Interviewer: The target is the cell filamentation protein Fic from Corynebacterium, possibly just one domain of it.

Target sequence: MSVEHLLLIAREFCRLYRVRIVSFAALAAAAGASTASVEGIPIYGTRQESAAALENVLRAVPALNAKNEEFAHFCAQVYLSVTEVM

Starting minibinder sequence: SLSKLSKKQIRNILKILRKAQSLIEEGDFDEDEFDGDVDELSDFEKYFFLLMKIMIIILKKIKKSDPEKAKKAAKIFLKEIDNMIENLEELLN

Backbone model:
Amino acid sequence: MSVEHLLLIAREFCRLYRVRIVSFAALAAAAGASTASVEGIPIYGTRQESAAALENVLRAVPALNAKNEEFAHFCAQVYLSVTEVM
Amino acid sequence: SLSKLSKKQIRNILKILRKAQSLIEEGDFDEDEFDGDVDELSDFEKYFFLLMKIMIIILKKIKKSDPEKAKKAAKIFLKEIDNMIENLEELLN
Repeated sequence: MSVEHLLLIAREFCRLYRVRIVSFAALAAAAGASTASVEGIPIYGTRQESAAALENVLRAVPALNAKNEEFAHFCAQVYLSVTEVM
Repeated sequence: SLSKLSKKQIRNILKILRKAQSLIEEGDFDEDEFDGDVDELSDFEKYFFLLMKIMIIILKKIKKSDPEKAKKAAKIFLKEIDNMIENLEELLN
């Protein structure tokens, strides 16, 4: 998942849940974790593992002022729903 | 945890999913037509509303650069929405 797509998701989530982005660095770290590789080989062999990595970083490194657990779970579900078309 | 939903919540989520399905089938992907009083929605209803809105926004962005890719993406999203509808309808019966 790109940082641009994750920012799109965050903006819509924040509008709906009336929360704010407090760390763009956390969004960048989560997006990077979802595409992580070692020596050109993706670390995660399935979309489910990549979605879990995205979710885990967003839980550990809060990007929002509140509702980070809900946001992390939502981002993982969006990832699973849309990665084939992105 | 779909099994924890009330029948009223299931019906509200079905309305959200069917509205999104209709907008995607029309092919214009106008997310401004995907509106409602979201402040009255429970957390599960908000989840589905937001997921559908993001799908529509993504389709609109793809269509601007690659209309054929948008058609393929729309078919994928419509199948996912159909599966969600079927699962939720089973909970009402």

Designer: All structures and outcomes here are computed predictions, untested by experiment.

Interviewer: What does Leu51Phe do in the binder's second helix?

Designer: It is expected to enhance affinity. Leucine touches only the target's Val78, while phenylalanine also reaches Phe74, Gln77 and Ser81. The broad ring probably covers this partly nonpolar surface better, although the binder's Phe77 loses its contacts. This mutant becomes the current lead.

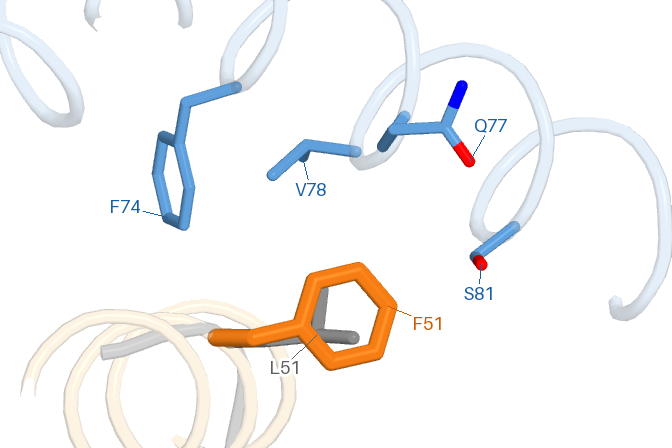
Leu51Phe beside target Phe74, Gln77, Val78 and Ser81, with the old side chain gray, the new one orange and target residues blue. These views use one predicted model apiece and draw its polar contacts as dashes; the description keeps to bonds found in a majority of the models.

Interviewer: And adding Tyr47Phe/Glu80Gln?

Designer: The predicted effect is positive, and both carry forward. Phe47, in the second helix, keeps a backbone hydrogen bond with the target's Tyr17 and extends its contacts from Phe74 to His73 and Gln77. In the third helix, Glu80 sits near the target's like-charged Glu84, whereas neutral glutamine hydrogen-bonds to Glu84 and Ser81. Either change could be responsible.

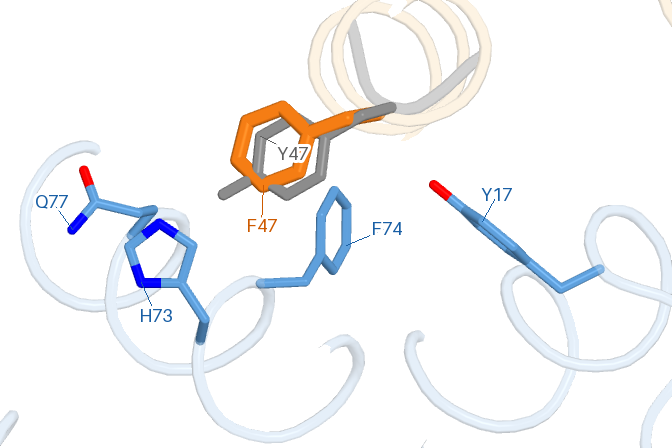
Tyr47Phe with target Tyr17, His73, Phe74 and Gln77.

Interviewer: How about Leu50Tyr/Phe77Tyr?

Designer: That pair is expected to reduce affinity sharply. In the current lead, Leu50 nestles against the target's Glu12, Phe13, Leu16 and Phe74, and the binder's Phe77 meets Val85. The mutant has no reliable binding position, so crowding by a tyrosine is only a guess.

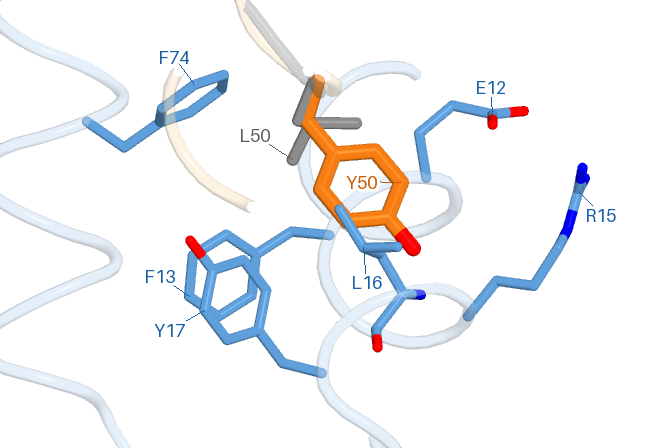
Leu50Tyr laid onto the earlier design's pose, with target Glu12, Phe13, Arg15, Leu16, Tyr17 and Phe74.

Interviewer: What happens with Lys53Arg?

Designer: Predicted affinity is essentially unchanged. Both side chains form a salt bridge with the target's Glu12 and sit near its positive Arg15, so attraction and repulsion probably balance as before. The current lead keeps lysine.

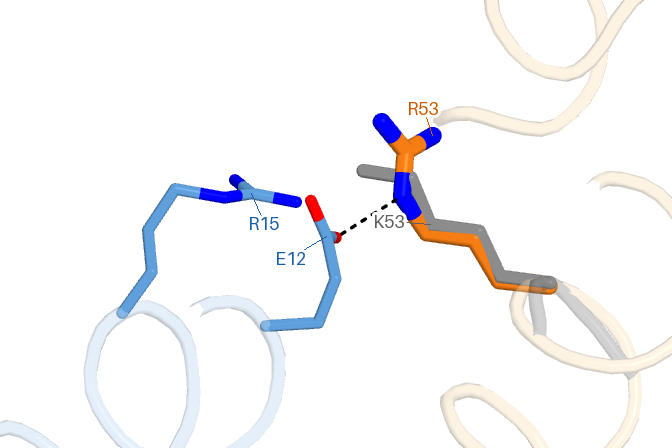
Lys53Arg with target Glu12 and Arg15.

Interviewer: And Met55Leu/Lys61Arg, further along the second helix?

Designer: The predicted effect is strongly negative. Met55 rests against the target's Ser81 and Val82, but the shorter, branched leucine only grazes Ser81. At 61, lysine merely brushes the target's Leu8, while arginine forms a salt bridge with Glu4. Lost reach at 55 may outweigh that gain, and neither mutation is kept.

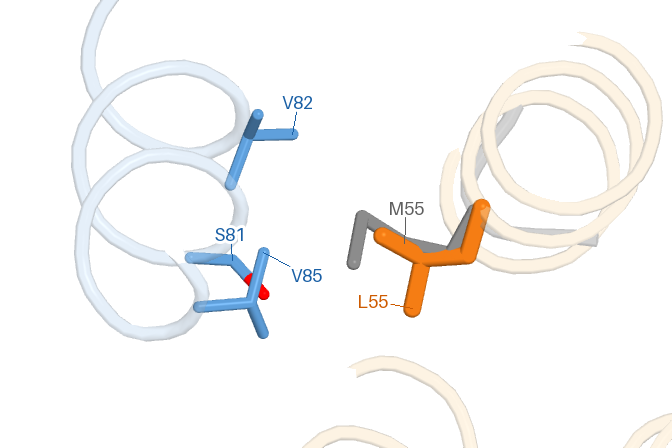
Met55Leu with target Ser81, Val82 and Val85.

Interviewer: What about Lys46Asn/Phe49Ile/Met55Leu/Ile58Val?

Designer: Together they are expected to reduce affinity, so the current lead stands. Asn46 keeps lysine's contact with the target's Leu16 but loses Tyr17. Ile49 gives up a faint touch on Leu16, Leu55 again falls short, and position 58 remains marginal. The binder's Asp43 also loses its links to the target's Tyr17 and Lys67. No single cause stands out.

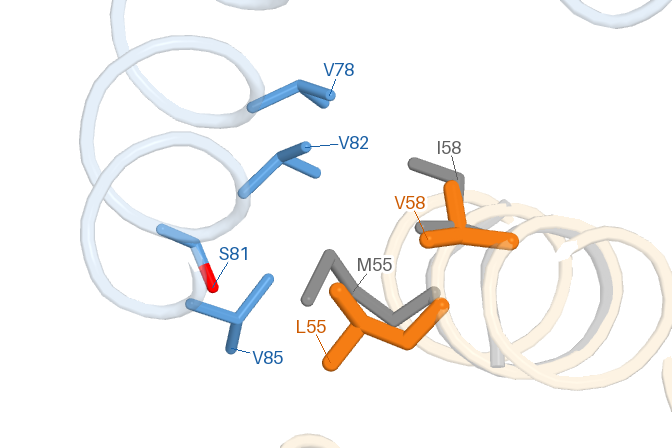
Met55Leu and Ile58Val with target Val78, Ser81, Val82 and Val85.

Interviewer: How does Phe51Met/Gln80Asn fare?

Designer: A large drop in affinity is predicted. Methionine retains the ring's contacts with the target's Phe74, Gln77 and Val78 but misses Ser81. Asparagine, one carbon shorter than glutamine, loses the hydrogen bonds to Ser81 and Glu84. Both changes loosen the same patch, which may explain the loss.

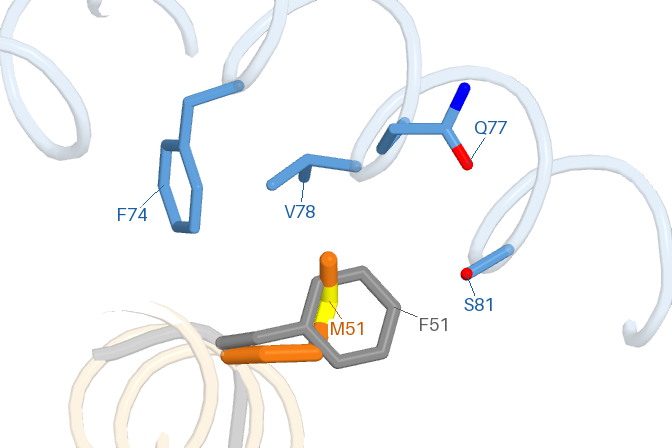
Phe51Met with target Phe74, Gln77, Val78 and Ser81.

Interviewer: And Leu50Ile/Phe51Tyr?

Designer: The predicted effect is very negative, and the binder cannot be placed with confidence. Both original residues lie near the target's Phe74. Isoleucine branches closer to the backbone and tyrosine adds a hydroxyl that needs a partner, so either might fit poorly there.

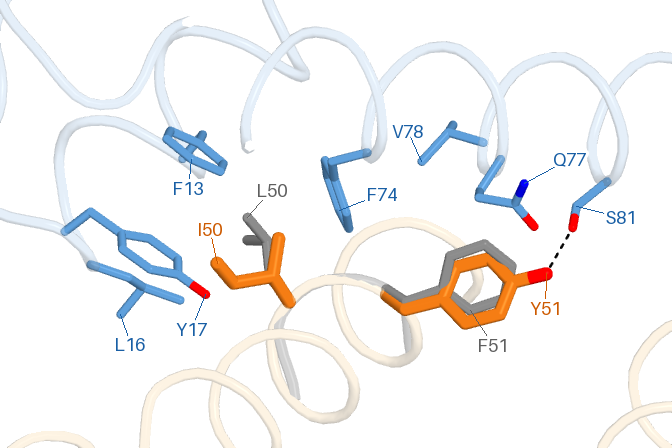
Leu50Ile and Phe51Tyr with target Phe13, Leu16, Tyr17, Phe74, Gln77, Val78 and Ser81.

Interviewer: What does Met55Val do alone?

Designer: It is expected to reduce affinity greatly. Valine loses methionine's hold on the target's Ser81 and Val82, and the hydrogen bond from the binder's Gln80 to Ser81 disappears too. This single mutation suggests that position 55 needs enough length to cross the gap.

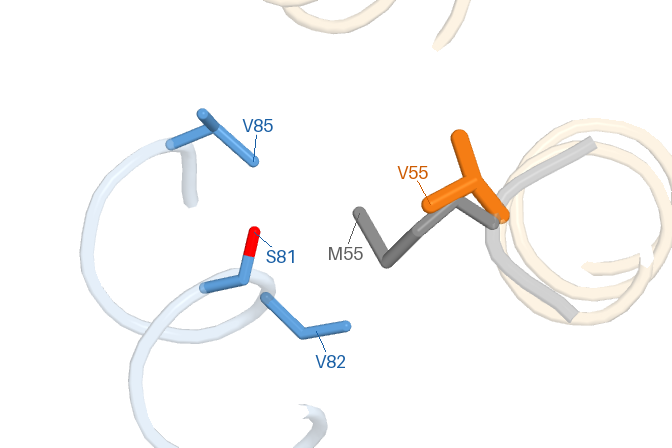
Met55Val with target Ser81, Val82 and Val85.

Interviewer: What comes of Glu40Ala/Leu50Gly/Ile58Val/Lys61Arg?

Designer: This combination is expected to enhance affinity and becomes the current lead. Loop position 40 has no lasting target contact either way. Gly50 gives up most of leucine's packing, only skimming the target's Leu16 and Phe74. However, Val58 settles against Val82, Arg61 forms a salt bridge with Glu4, and the binder's Met55 now reaches Val85. Removing bulk may let the helix seat differently, but Val58 and Arg61 also appear in losing mutants, and no mutation can be credited alone.

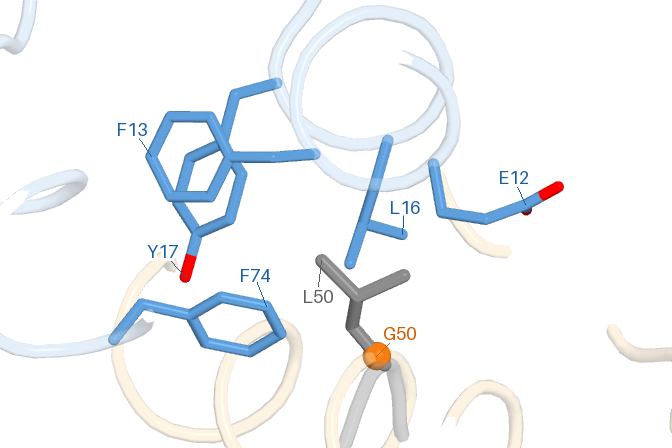
Leu50Gly with target Glu12, Phe13, Leu16, Tyr17 and Phe74.

Interviewer: What about Phe51Tyr/Ile54Glu/Arg61Phe/Ile76Phe?

Designer: The predicted effect is severely negative, with no dependable complex. Ile54 normally sits among the target's Ile9, Glu12, Phe74 and Val78, so glutamate would put a charge in a mostly oily site beside another acid. That is a plausible cause, but Arg61's salt bridge is also removed, and the mutations at 51 and 76 alter other contacting residues.

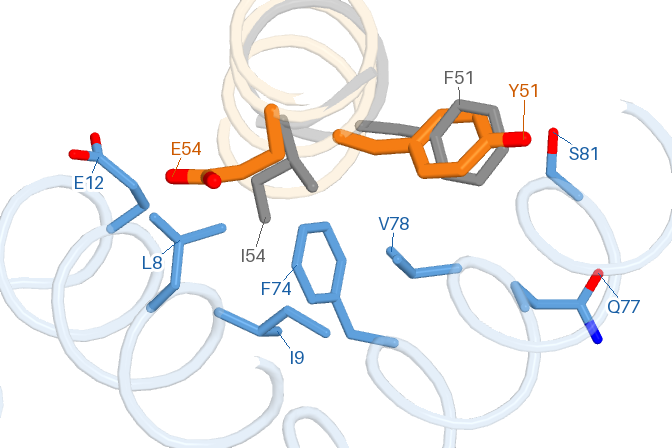
Phe51Tyr and Ile54Glu laid onto the earlier design's pose, with target Leu8, Ile9, Glu12, Phe74, Gln77, Val78 and Ser81.

Interviewer: And Phe51Trp/Met55Tyr?

Designer: These are expected to reduce affinity substantially. Both new rings hydrogen-bond to the target's Ser81, but Trp51 loses Val78 and Tyr55 loses Val82 and Val85. The binder's Ile54 also parts from Phe74. The polar gains seem a poor trade for that nonpolar packing.

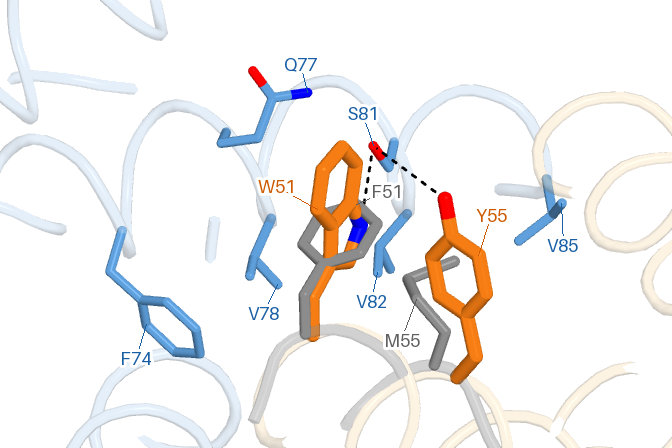
Phe51Trp and Met55Tyr with target Phe74, Gln77, Val78, Ser81, Val82 and Val85.

Interviewer: How does Ile57Val/Arg61His compare?

Designer: Its predicted effect is strongly negative. Valine loses isoleucine's contact with the target's Glu12 and only brushes Leu8. Histidine, shorter than arginine and mostly uncharged, drops the salt bridge to Glu4. This end of the second helix probably loses its grip.

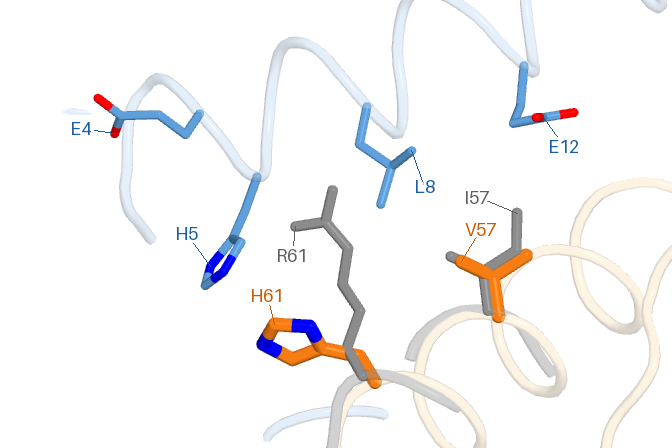
Ile57Val and Arg61His with target Glu4, His5, Leu8 and Glu12.

Interviewer: What happens with Phe51Gln/Ile54Val?

Designer: Affinity is expected to fall. Gln51 hydrogen-bonds to the backbone of the target's Phe74 but gives up Val78 and Ser81, and the smaller Val54 no longer reaches Ile9. The binder's Met55 loses its packing as well. Again, a new hydrogen bond apparently cannot replace the lost coverage.

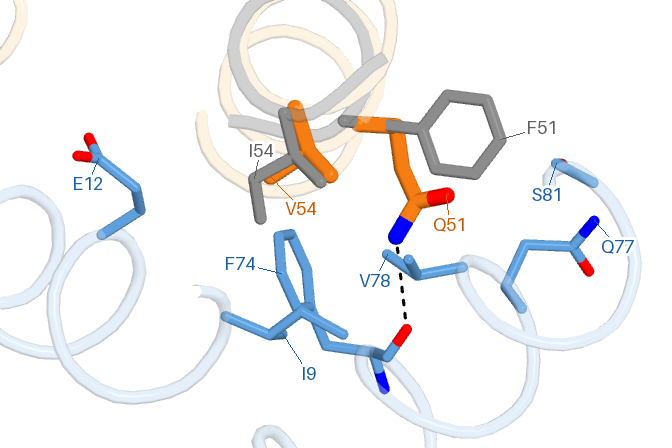
Phe51Gln and Ile54Val with target Ile9, Glu12, Phe74, Gln77, Val78 and Ser81.

Interviewer: And Ile54Thr/Ile76Val?

Designer: The pair is expected to reduce affinity markedly, and its placement is uncertain. Threonine would bring a hydroxyl into Ile54's largely nonpolar site, while valine shortens a third-helix side chain that touches the target's Glu84 and Val85. Either could weaken the packing.

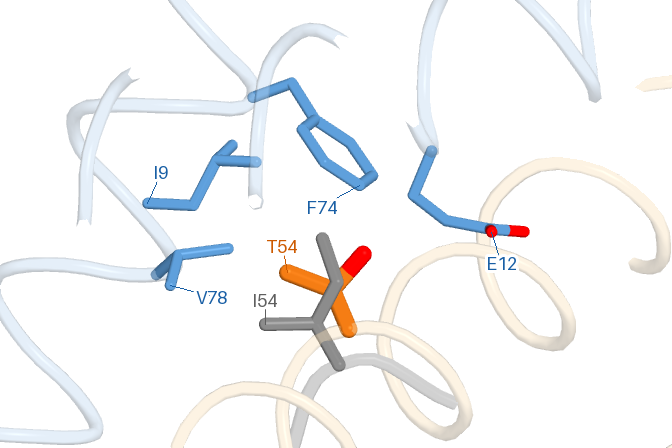
Ile54Thr with target Ile9, Glu12, Phe74 and Val78.

Interviewer: What about Lys46Arg/Lys53Asn/Met55Leu/Gln80Met?

Designer: The predicted effect is heavily negative, and no trustworthy arrangement emerges. Asn53 lacks the charge for a salt bridge with the target's Glu12, Met80 cannot reproduce glutamine's hydrogen bonds, and Leu55 has less reach. Arg46 replaces a lysine lying against the target's Leu16 and Tyr17. Their effects cannot be separated.

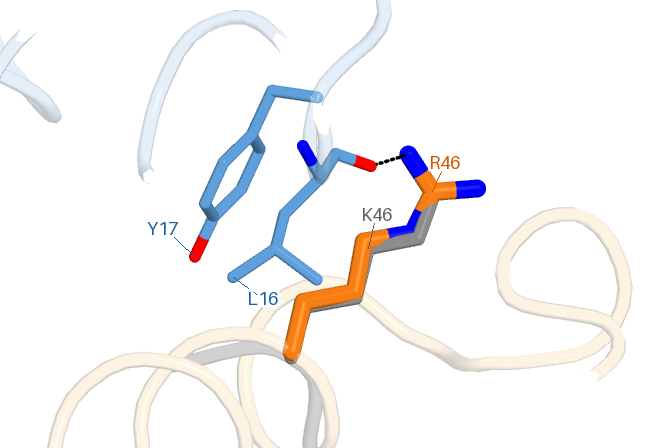
Lys46Arg with target Leu16 and Tyr17.

Interviewer: How does Leu17Tyr/Met55Trp fare?

Designer: It is expected to enhance affinity, and both mutations enter the current lead. Tryptophan keeps methionine's contacts with the target's Ser81, Val82 and Val85, adds Met86, and hydrogen-bonds to Ser81. Unlike Tyr55, it gains that bond while still covering the valines, although the binder's Val58 loses Val82. Trp55 is the likelier contributor, since position 17, in the binder's first helix, makes no lasting target contact before or after. An indirect effect from it remains possible.

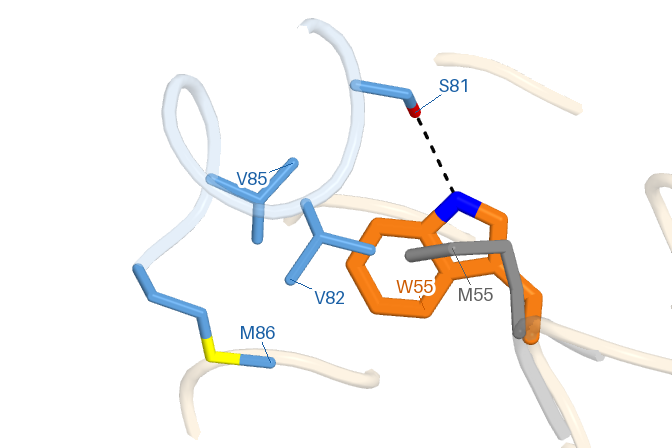
Met55Trp with target Ser81, Val82, Val85 and Met86.

Interviewer: And Ile54Trp/Ile76Phe?

Designer: A steep loss of affinity is predicted, without a credible binding position. Tryptophan may be too large for the space isoleucine fills between the target's Ile9, Phe74 and Val78. Phenylalanine also adds bulk beside the target's Val85, so the cause stays open.

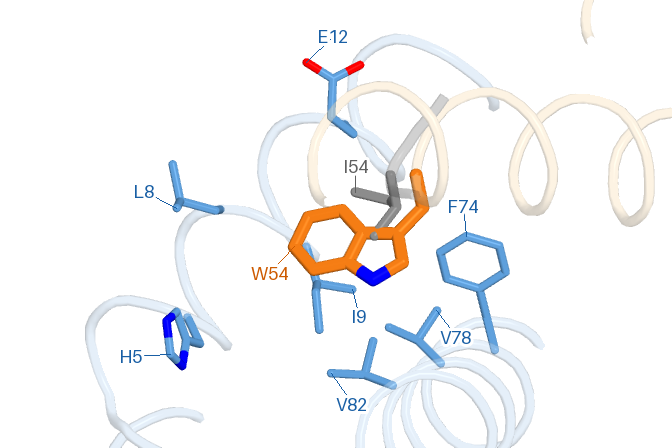
Ile54Trp with target His5, Leu8, Ile9, Glu12, Phe74, Val78 and Val82.

Interviewer: What does Asp39Gly/Lys53His do?

Designer: The predicted effect is strongly negative. Glycine removes the salt bridge from the binder's loop to the target's Arg18. His53 still touches the target's Glu12, but with a hydrogen bond in place of lysine's salt bridge. Losing these charge pairs probably outweighs the relief from repulsion by Arg15.

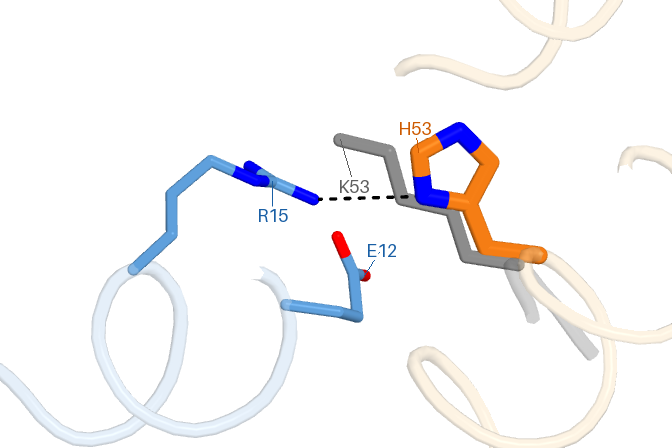
Lys53His with target Glu12 and Arg15.

Interviewer: Which design is best overall?

Designer: The one that adds Leu17Tyr/Met55Trp to the earlier Glu40Ala/Tyr47Phe/Leu50Gly/Leu51Phe/Ile58Val/Lys61Arg/Glu80Gln. Its predicted affinity is far better than that of the starting design, and its interface is modelled with confidence.

Final sequence: SLSKLSKKQIRNILKIYRKAQSLIEEGDFDEDEFDGDVDALSDFEKFFFGFMKIWIIVLKRIKKSDPEKAKKAAKIFLKQIDNMIENLEELLN

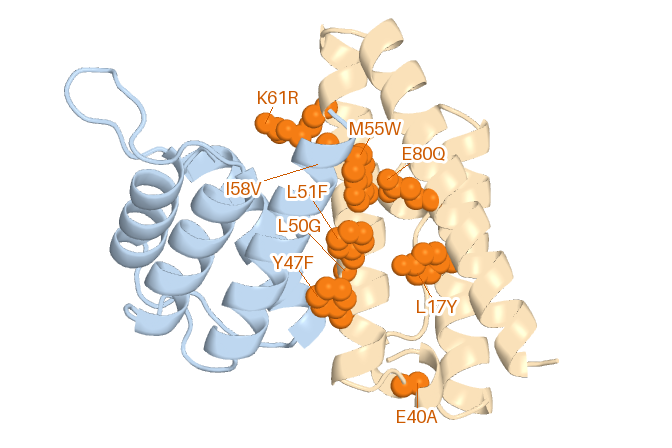
The whole final complex, with the target pale blue, the binder pale orange and side chains that differ from the start as orange spheres.

Interviewer: So what does this target want from a binder?

Designer: The predictions favor a helix with well-fitted nonpolar side chains. Phenylalanines at binder positions 47 and 51 cover the target's stretch from His73 to Ser81. Isoleucine at 54 fits among Ile9, Phe74 and Val78, and every mutant replacing it fares worse, though always with other mutations present. Position 55 favors a long side chain that covers the target's Val82 and Val85, with tryptophan in the best design. Position 50 can do without a side chain, at least alongside its companion mutations.

Around that core, the predictions favor Asp39 opposite the target's Arg18, lysine or arginine at 53 opposite Glu12, and Lys46 against Leu16 and Tyr17. Better designs also carry Ile57 and Arg61 near the target's Leu8, and neutral Gln80 near Glu84. They argue against short, branched residues at 55, polar or oversized ones at 54, removing salt bridges, and trading nonpolar packing for a hydrogen bond.